# Substitutions in a nanobody against a bacterial ferredoxin

A leucine on a target loop stands out at this site, meeting two tryptophans and a phenylalanine of the starting nanobody. The target is the bacterial ferredoxin subunit of nitrite reductase and ring-hydroxylating dioxygenase.

Target sequence: MPEIRVSSISEIADGASLRVDVDGMRVVVVHIGDNWYALGDRCSHAEASLSEGQIDSEACAIECPKHGAMFSLVSGEPASLPATRPVPTYGVRVDGDDVLVVVP

Starting nanobody: QVQLQESGGGLVQPGGSLRLSCAASGFTSPIYTESWVRQAPGEGREWVSDIRSRTGGTYYADSVKGRFTIARDNVKNTLYLLMDSLKSDDTAVYYCARFDLLPPDGGFEEYWGQGTQVTVSS

Backbone model:
Amino acid sequence: MPEIRVSSISEIADGASLRVDVDGMRVVVVHIGDNWYALGDRCSHAEASLSEGQIDSEACAIECPKHGAMFSLVSGEPASLPATRPVPTYGVRVDGDDVLVVVP
Amino acid sequence: QVQLQESGGGLVQPGGSLRLSCAASGFTSPIYTESWVRQAPGEGREWVSDIRSRTGGTYYADSVKGRFTIARDNVKNTLYLLMDSLKSDDTAVYYCARFDLLPPDGGFEEYWGQGTQVTVSS
């Protein structure tokens, strides 16, 4: 599976996210402690960018800014209404200072 | 056992107000979300409002913004929906729902009340 460098570690602070373009796909990369997550950036409920939403580190979830739909960073599954469909997830690997997203 | 019980529905004239309550009991998860959802006769379920007890965030469907207010009383463990400026198309059965996140694997469980009827009619 190809890996694409999307940022350095320092470009995404702990507890923050960054929207990146990965092979024509809009992806949000989320940094929590020693863990990194990547999801499709488009909320499945409404036209909104998940990168603009709040991160709940304790729930390991990201909240859509438009209607508050929450998605698991682990599975992409909705963790609240109004969303009923998951968002895609992608693998993330850190290699030195590089953050790499695994593309299909 | 866990339970969600709605109350406060009834018959009200257009322009009127109503407060729905949803009493929660038996829940132990500290990570959860709460919602109001309604279903009009012959229609699918329509999401109305959410509250995030951990962040305090509130969210509303476009059809109810400015007229409905979601709130929570943490002492009574009760969710409320304050409905103002009611219209005939607000007529529906209103359900409260709760989604418990089950760490560490990110699984969840959803729970629903039995519903309370709201009828807006002249």

That leucine, L81, shares the site with nonpolar M70 and A79 and acidic D56, E58 and E63. Numbering is sequential along each chain, without an antibody scheme. All structures and binding effects here are computed predictions, not experimental measurements.

## L101->Y and F108->W

In the binder's CDR3, L101 rests against target A59 and A79, while F108 grazes E77 and P78. What do bulkier side chains do?

Result: Predicted binding is essentially unchanged, so the starting design stays. Y101 keeps target A59 and W108 reaches A59, M70 and A79, without evident benefit.

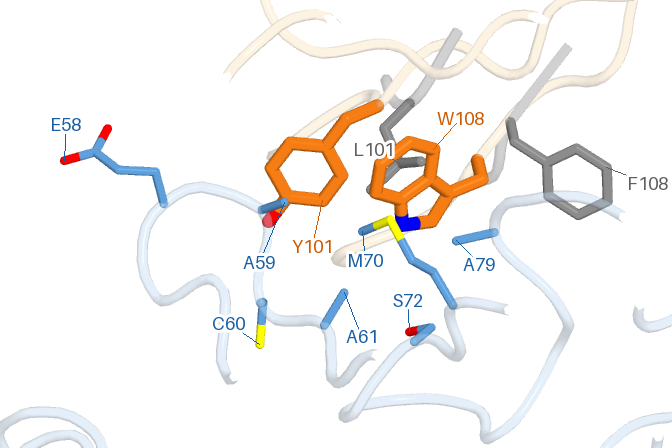
L101->Y and F108->W near target A59, M70 and A79, with old side chains gray, new ones orange and target residues blue. Here and below, any dashes link polar atoms that lie close in one sampled model; a bond that most other predictions lack is treated as absent in the text.

## F108->Y

Does adding a hydroxyl to binder F108, on the fringe of target E77 and P78, matter?

Result: The variant is predicted to bind about as well. Y108 only brushes target P78 and A79, probably too lightly to count.

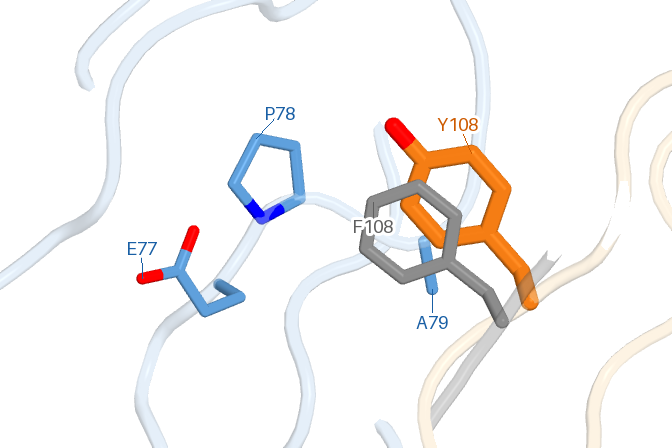
F108->Y beside target E77, P78 and A79.

## T33->M and R54->N

Binder T33 in CDR1 touches target S80, and R54 in CDR2 forms salt bridges with D56 and E58. How do methionine and asparagine fare?

Result: Predicted binding is greatly reduced, and no reliable pose emerges. Neutral asparagine cannot form salt bridges and methionine may crowd the loop, so either could be responsible.

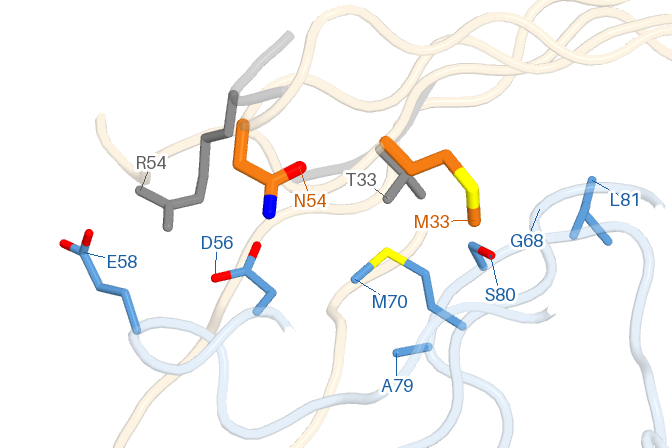
T33->M and R54->N laid onto the earlier pose, near target D56, E58 and S80.

## F99->Y and F108->Y

Binder F99 in CDR3 lies against target S80 and L81, while F108 skims E77 and P78. What if both become tyrosine?

Result: Predicted binding stays about level. Y99 keeps its partners and adds target A79, while Y108 remains peripheral, suggesting that both hydroxyls are simply tolerated.

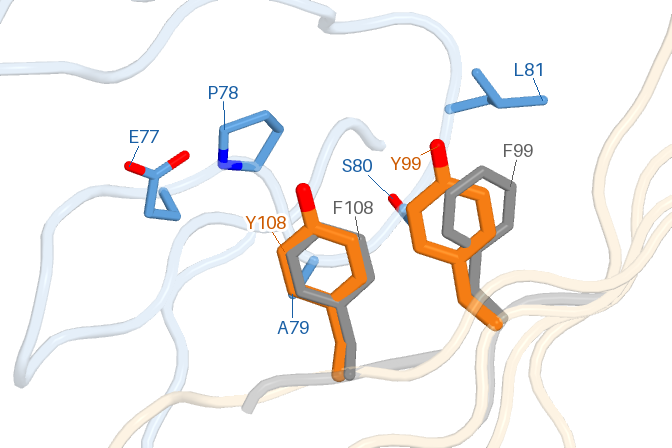
F99->Y and F108->Y along target E77 to L81.

## D50->M and F99->L

Binder D50 in CDR2 lightly touches target S80, L81 and P82, and F99 covers S80 and L81. How do two aliphatic replacements compare?

Result: This variant is predicted to bind worse, with an uncertain pose. Losing the ring or adding bulk at position 50 may spoil the fit around target L81.

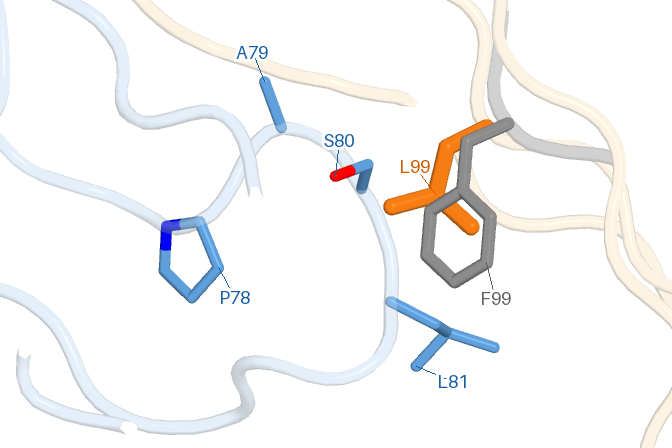
F99->L near target A79, S80 and L81.

## F99->E and D105->F

What happens when binder F99, against target S80 and L81, becomes acidic, and CDR3's D105, just reaching target V74, becomes aromatic?

Result: Predicted binding falls sharply, and the binder cannot be placed with confidence. A charge beside target L81 is a plausible cause, though F105 may contribute.

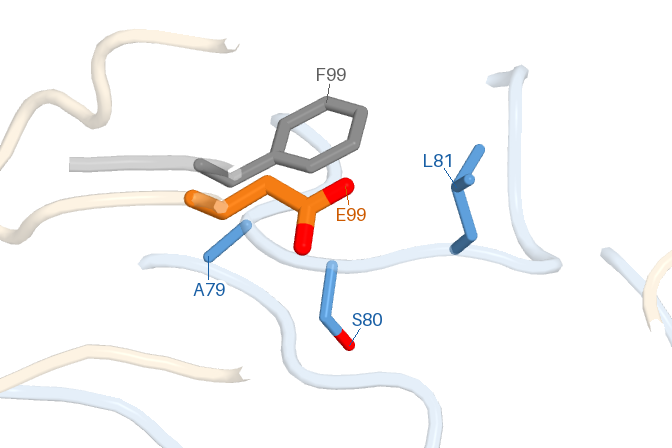
F99->E near target A79, S80 and L81.

## T55->L

Binder T55 in CDR2 has no steady partner. Does leucine make a difference?

Result: Little changes in predicted binding. L55 meets target Q54, a polar residue that may offer leucine little.

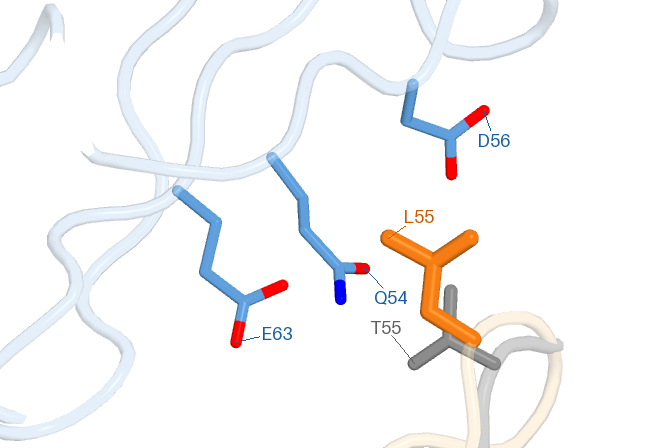
T55->L near target Q54, D56 and E63.

## S35->L

Binder S35 in CDR1 only just reaches target L81. What does a larger, nonpolar side chain do?

Result: Predicted binding is reduced, with no dependable pose. The space beside target L81 is probably too tight for another leucine.

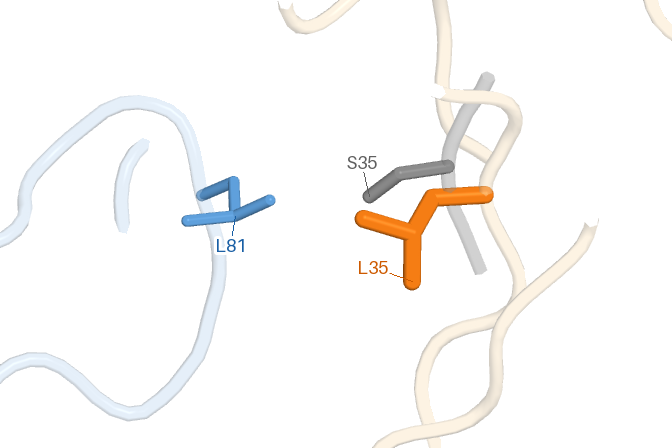
S35->L beside target L81.

## R52->D and F99->N

Binder R52 in CDR2 hydrogen-bonds to target S80 and the G68 backbone and leans on M70, while F99 contacts S80 and L81. How do aspartate and asparagine perform?

Result: The pair is predicted to bind worse, and its pose is unresolved. Charge reversal near an acidic surface and loss of the ring are both plausible causes.

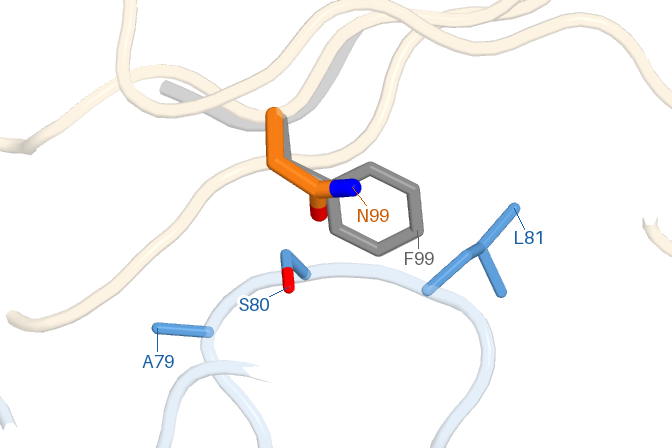
F99->N laid onto the earlier pose, near target A79, S80 and L81.

## Y59->K

Binder Y59 in CDR2 hydrogen-bonds to target E63 and rests on H67 and G68. What does lysine do here?

Result: Predicted binding is reduced, leaving no trustworthy pose. Although lysine could pair with target E63, the ring's packing apparently matters more.

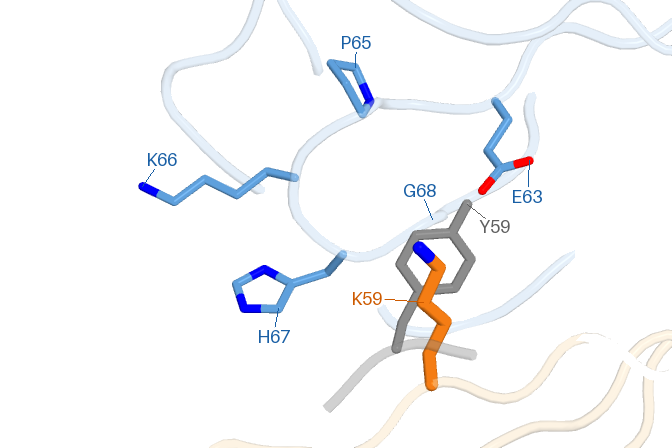
Y59->K near target E63, H67 and G68.

## F99->Y

What does tyrosine alone do at binder F99, against target S80 and L81?

Result: Predicted binding is practically unchanged. Y99 again adds target A79, and either ring seems to serve.

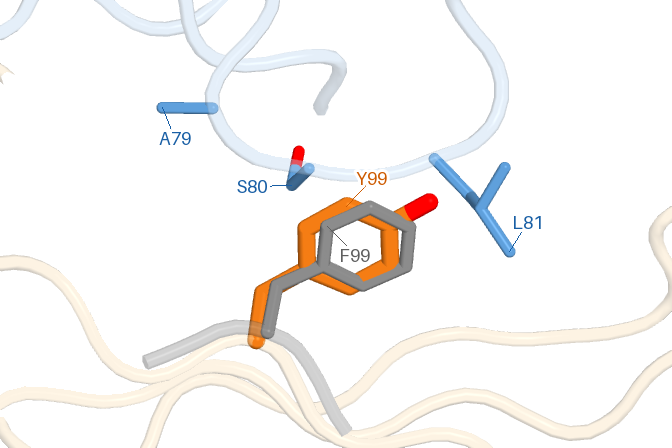
F99->Y beside target A79, S80 and L81.

## R52->T and Y59->L

Binder R52 engages target G68, M70 and S80, and Y59 engages E63, H67 and G68. How do smaller side chains fare?

Result: The variant is predicted to bind worse and has no clear placement. Threonine probably lacks arginine's reach, and leucine lacks a flat face, but their effects cannot be separated.

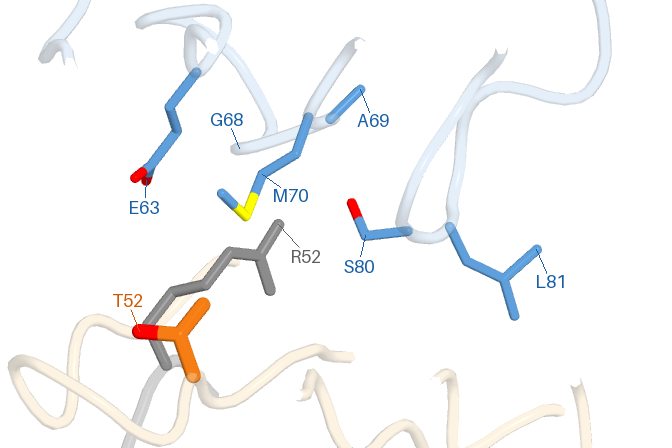
R52->T laid onto the earlier pose, near target G68, M70 and S80.

## Y59->F

What if binder Y59 keeps its ring, which lies on target H67 and G68, but sheds the hydroxyl that bonds to E63?

Result: Predicted binding is improved, making this the best design so far. F59 packs against target E63, H67 and G68. Binder R52 gains a salt bridge to E63, and binder D62 a hydrogen bond to H67. Removing the hydroxyl may free the glutamate for arginine.

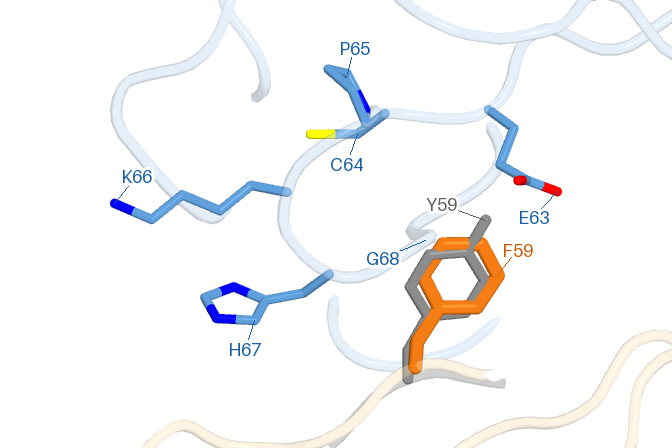
Y59->F near target E63, H67 and G68.

## D50->S and G57->K

With F59 carried forward, binder D50 grazes target S80 and L81, and G57 in CDR2 has no stable contact. What do serine and lysine bring?

Result: The variant is predicted to bind better and becomes the best design so far. K57 forms a salt bridge with target E63 and a hydrogen bond with Q54, while S50 brushes L81 and binder D62 loses its bond. Both substitutions make the binder more positive, which plausibly suits this acidic site.

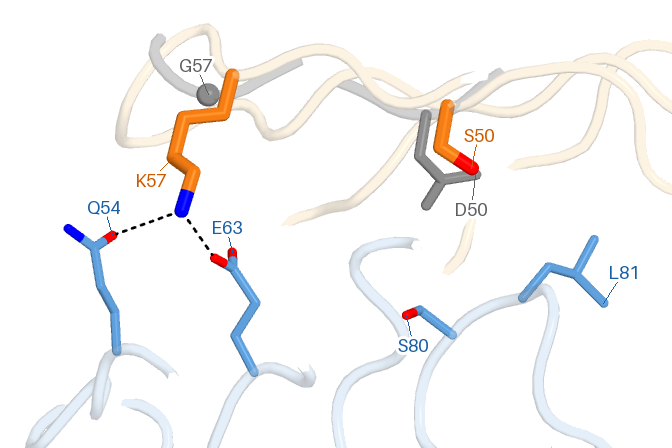
D50->S and G57->K near target Q54, E63, S80 and L81.

## F99->I and D105->G

Binder F99 now covers target A79, S80 and L81, while D105 skims S72 and V74. How do isoleucine and glycine compare?

Result: Predicted binding is much reduced. I99 keeps target A79 and S80 but misses L81, and other CDR3 contacts shift. The lost ring is a likely cause, although glycine may also loosen the loop.

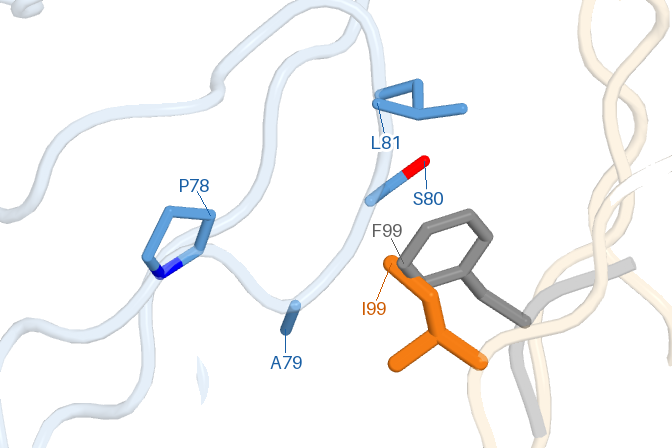
F99->I along target P78 to L81.

## L102->D and F108->Y

In CDR3, binder L102 has no lasting contact, and F108 now sits against target P78 and A79. What follows from aspartate and tyrosine?

Result: Predicted binding improves, and both substitutions join the best design so far. Y108 lies on target E77 and P78, while D102 finds no steady partner. Binder T33, S50 and R52 gain hydrogen bonds to the target's A79 to L81 stretch, though F99 and L101 lose some packing. Those bonds may explain the gain, but neither substitution is tested alone on this background.

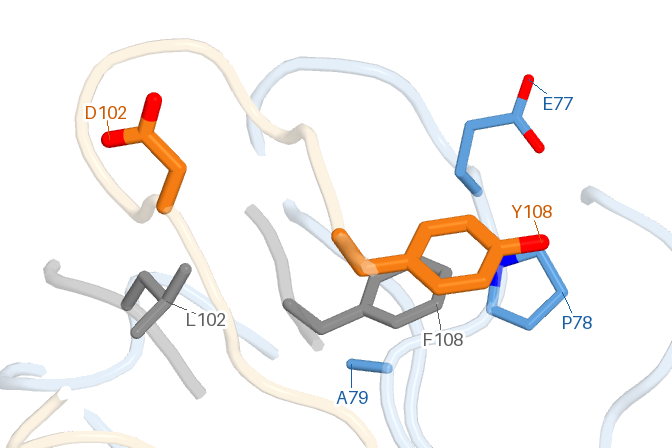
L102->D and F108->Y with target E77, P78 and A79.

## R52->W

Binder R52 now pairs with target E63, hydrogen-bonds to G68 and S80, and touches M70. How does tryptophan do?

Result: This variant is predicted to bind far worse. W52 hydrogen-bonds to target D56 and contacts A59 and M70, which apparently cannot replace arginine's salt bridge and hydrogen bonds.

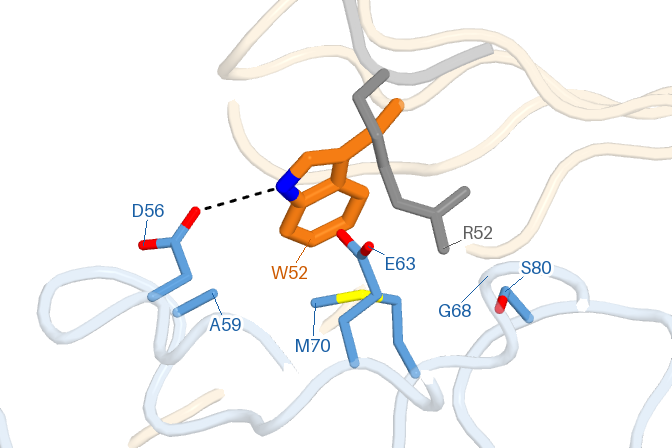
R52->W among target D56, A59, E63 and M70.

## P103->K and G106->K

In CDR3, binder P103 touches target A59, and the G106 backbone hydrogen-bonds to target S75. What do two lysines do?

Result: Predicted binding is reduced. Neither lysine finds a steady partner, and binder Y108 moves from target E77 and P78 to A59. Proline and glycine may support a loop shape that the lysines disturb.

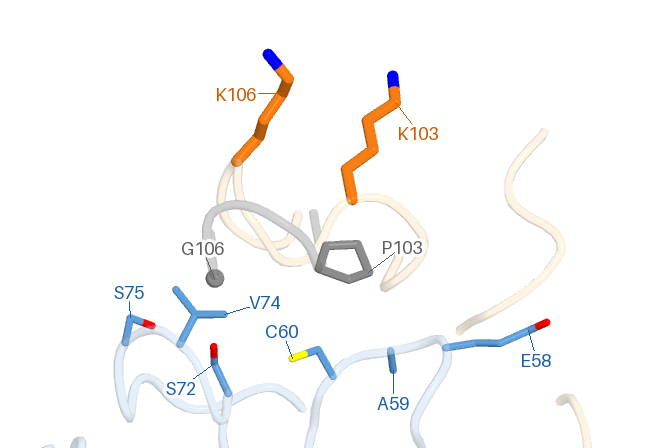
P103->K and G106->K near target A59, C60 and S75.

## What this target wants from a binder

The best design overall carries D50->S, G57->K, Y59->F, L102->D and F108->Y. It is predicted to bind far better than the start, with moderate confidence in the modelled interface.

Final nanobody: QVQLQESGGGLVQPGGSLRLSCAASGFTSPIYTESWVRQAPGEGREWVSSIRSRTGKTFYADSVKGRFTIARDNVKNTLYLLMDSLKSDDTAVYYCARFDLDPPDGGYEEYWGQGTQVTVSS

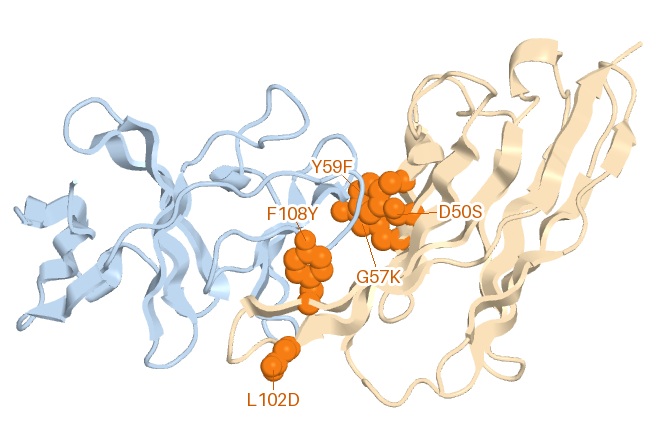
The final complex, with the target pale blue, the binder pale orange and substituted side chains as orange spheres.

The predictions favor aromatic rings around target L81, supplied by binder W47 and W112, neither of them varied, and by phenylalanine or tyrosine at 99. They also favor phenylalanine at binder 59, against target H67 and G68. The acidic patch is best met by positive CDR2 residues: R52 and K57 toward target E63, and R54 toward D56 and E58. Small polar side chains at binder 33, 35 and 50 appear to suit the close approach to target A79 to L81.

The predictions disfavor leucine at binder 35, tryptophan at 52 and lysine at 59. Paired substitutions also argue, less directly, against removing the ring at 99 or replacing P103 and G106. Added positive charge seems useful only where it reaches an acidic partner.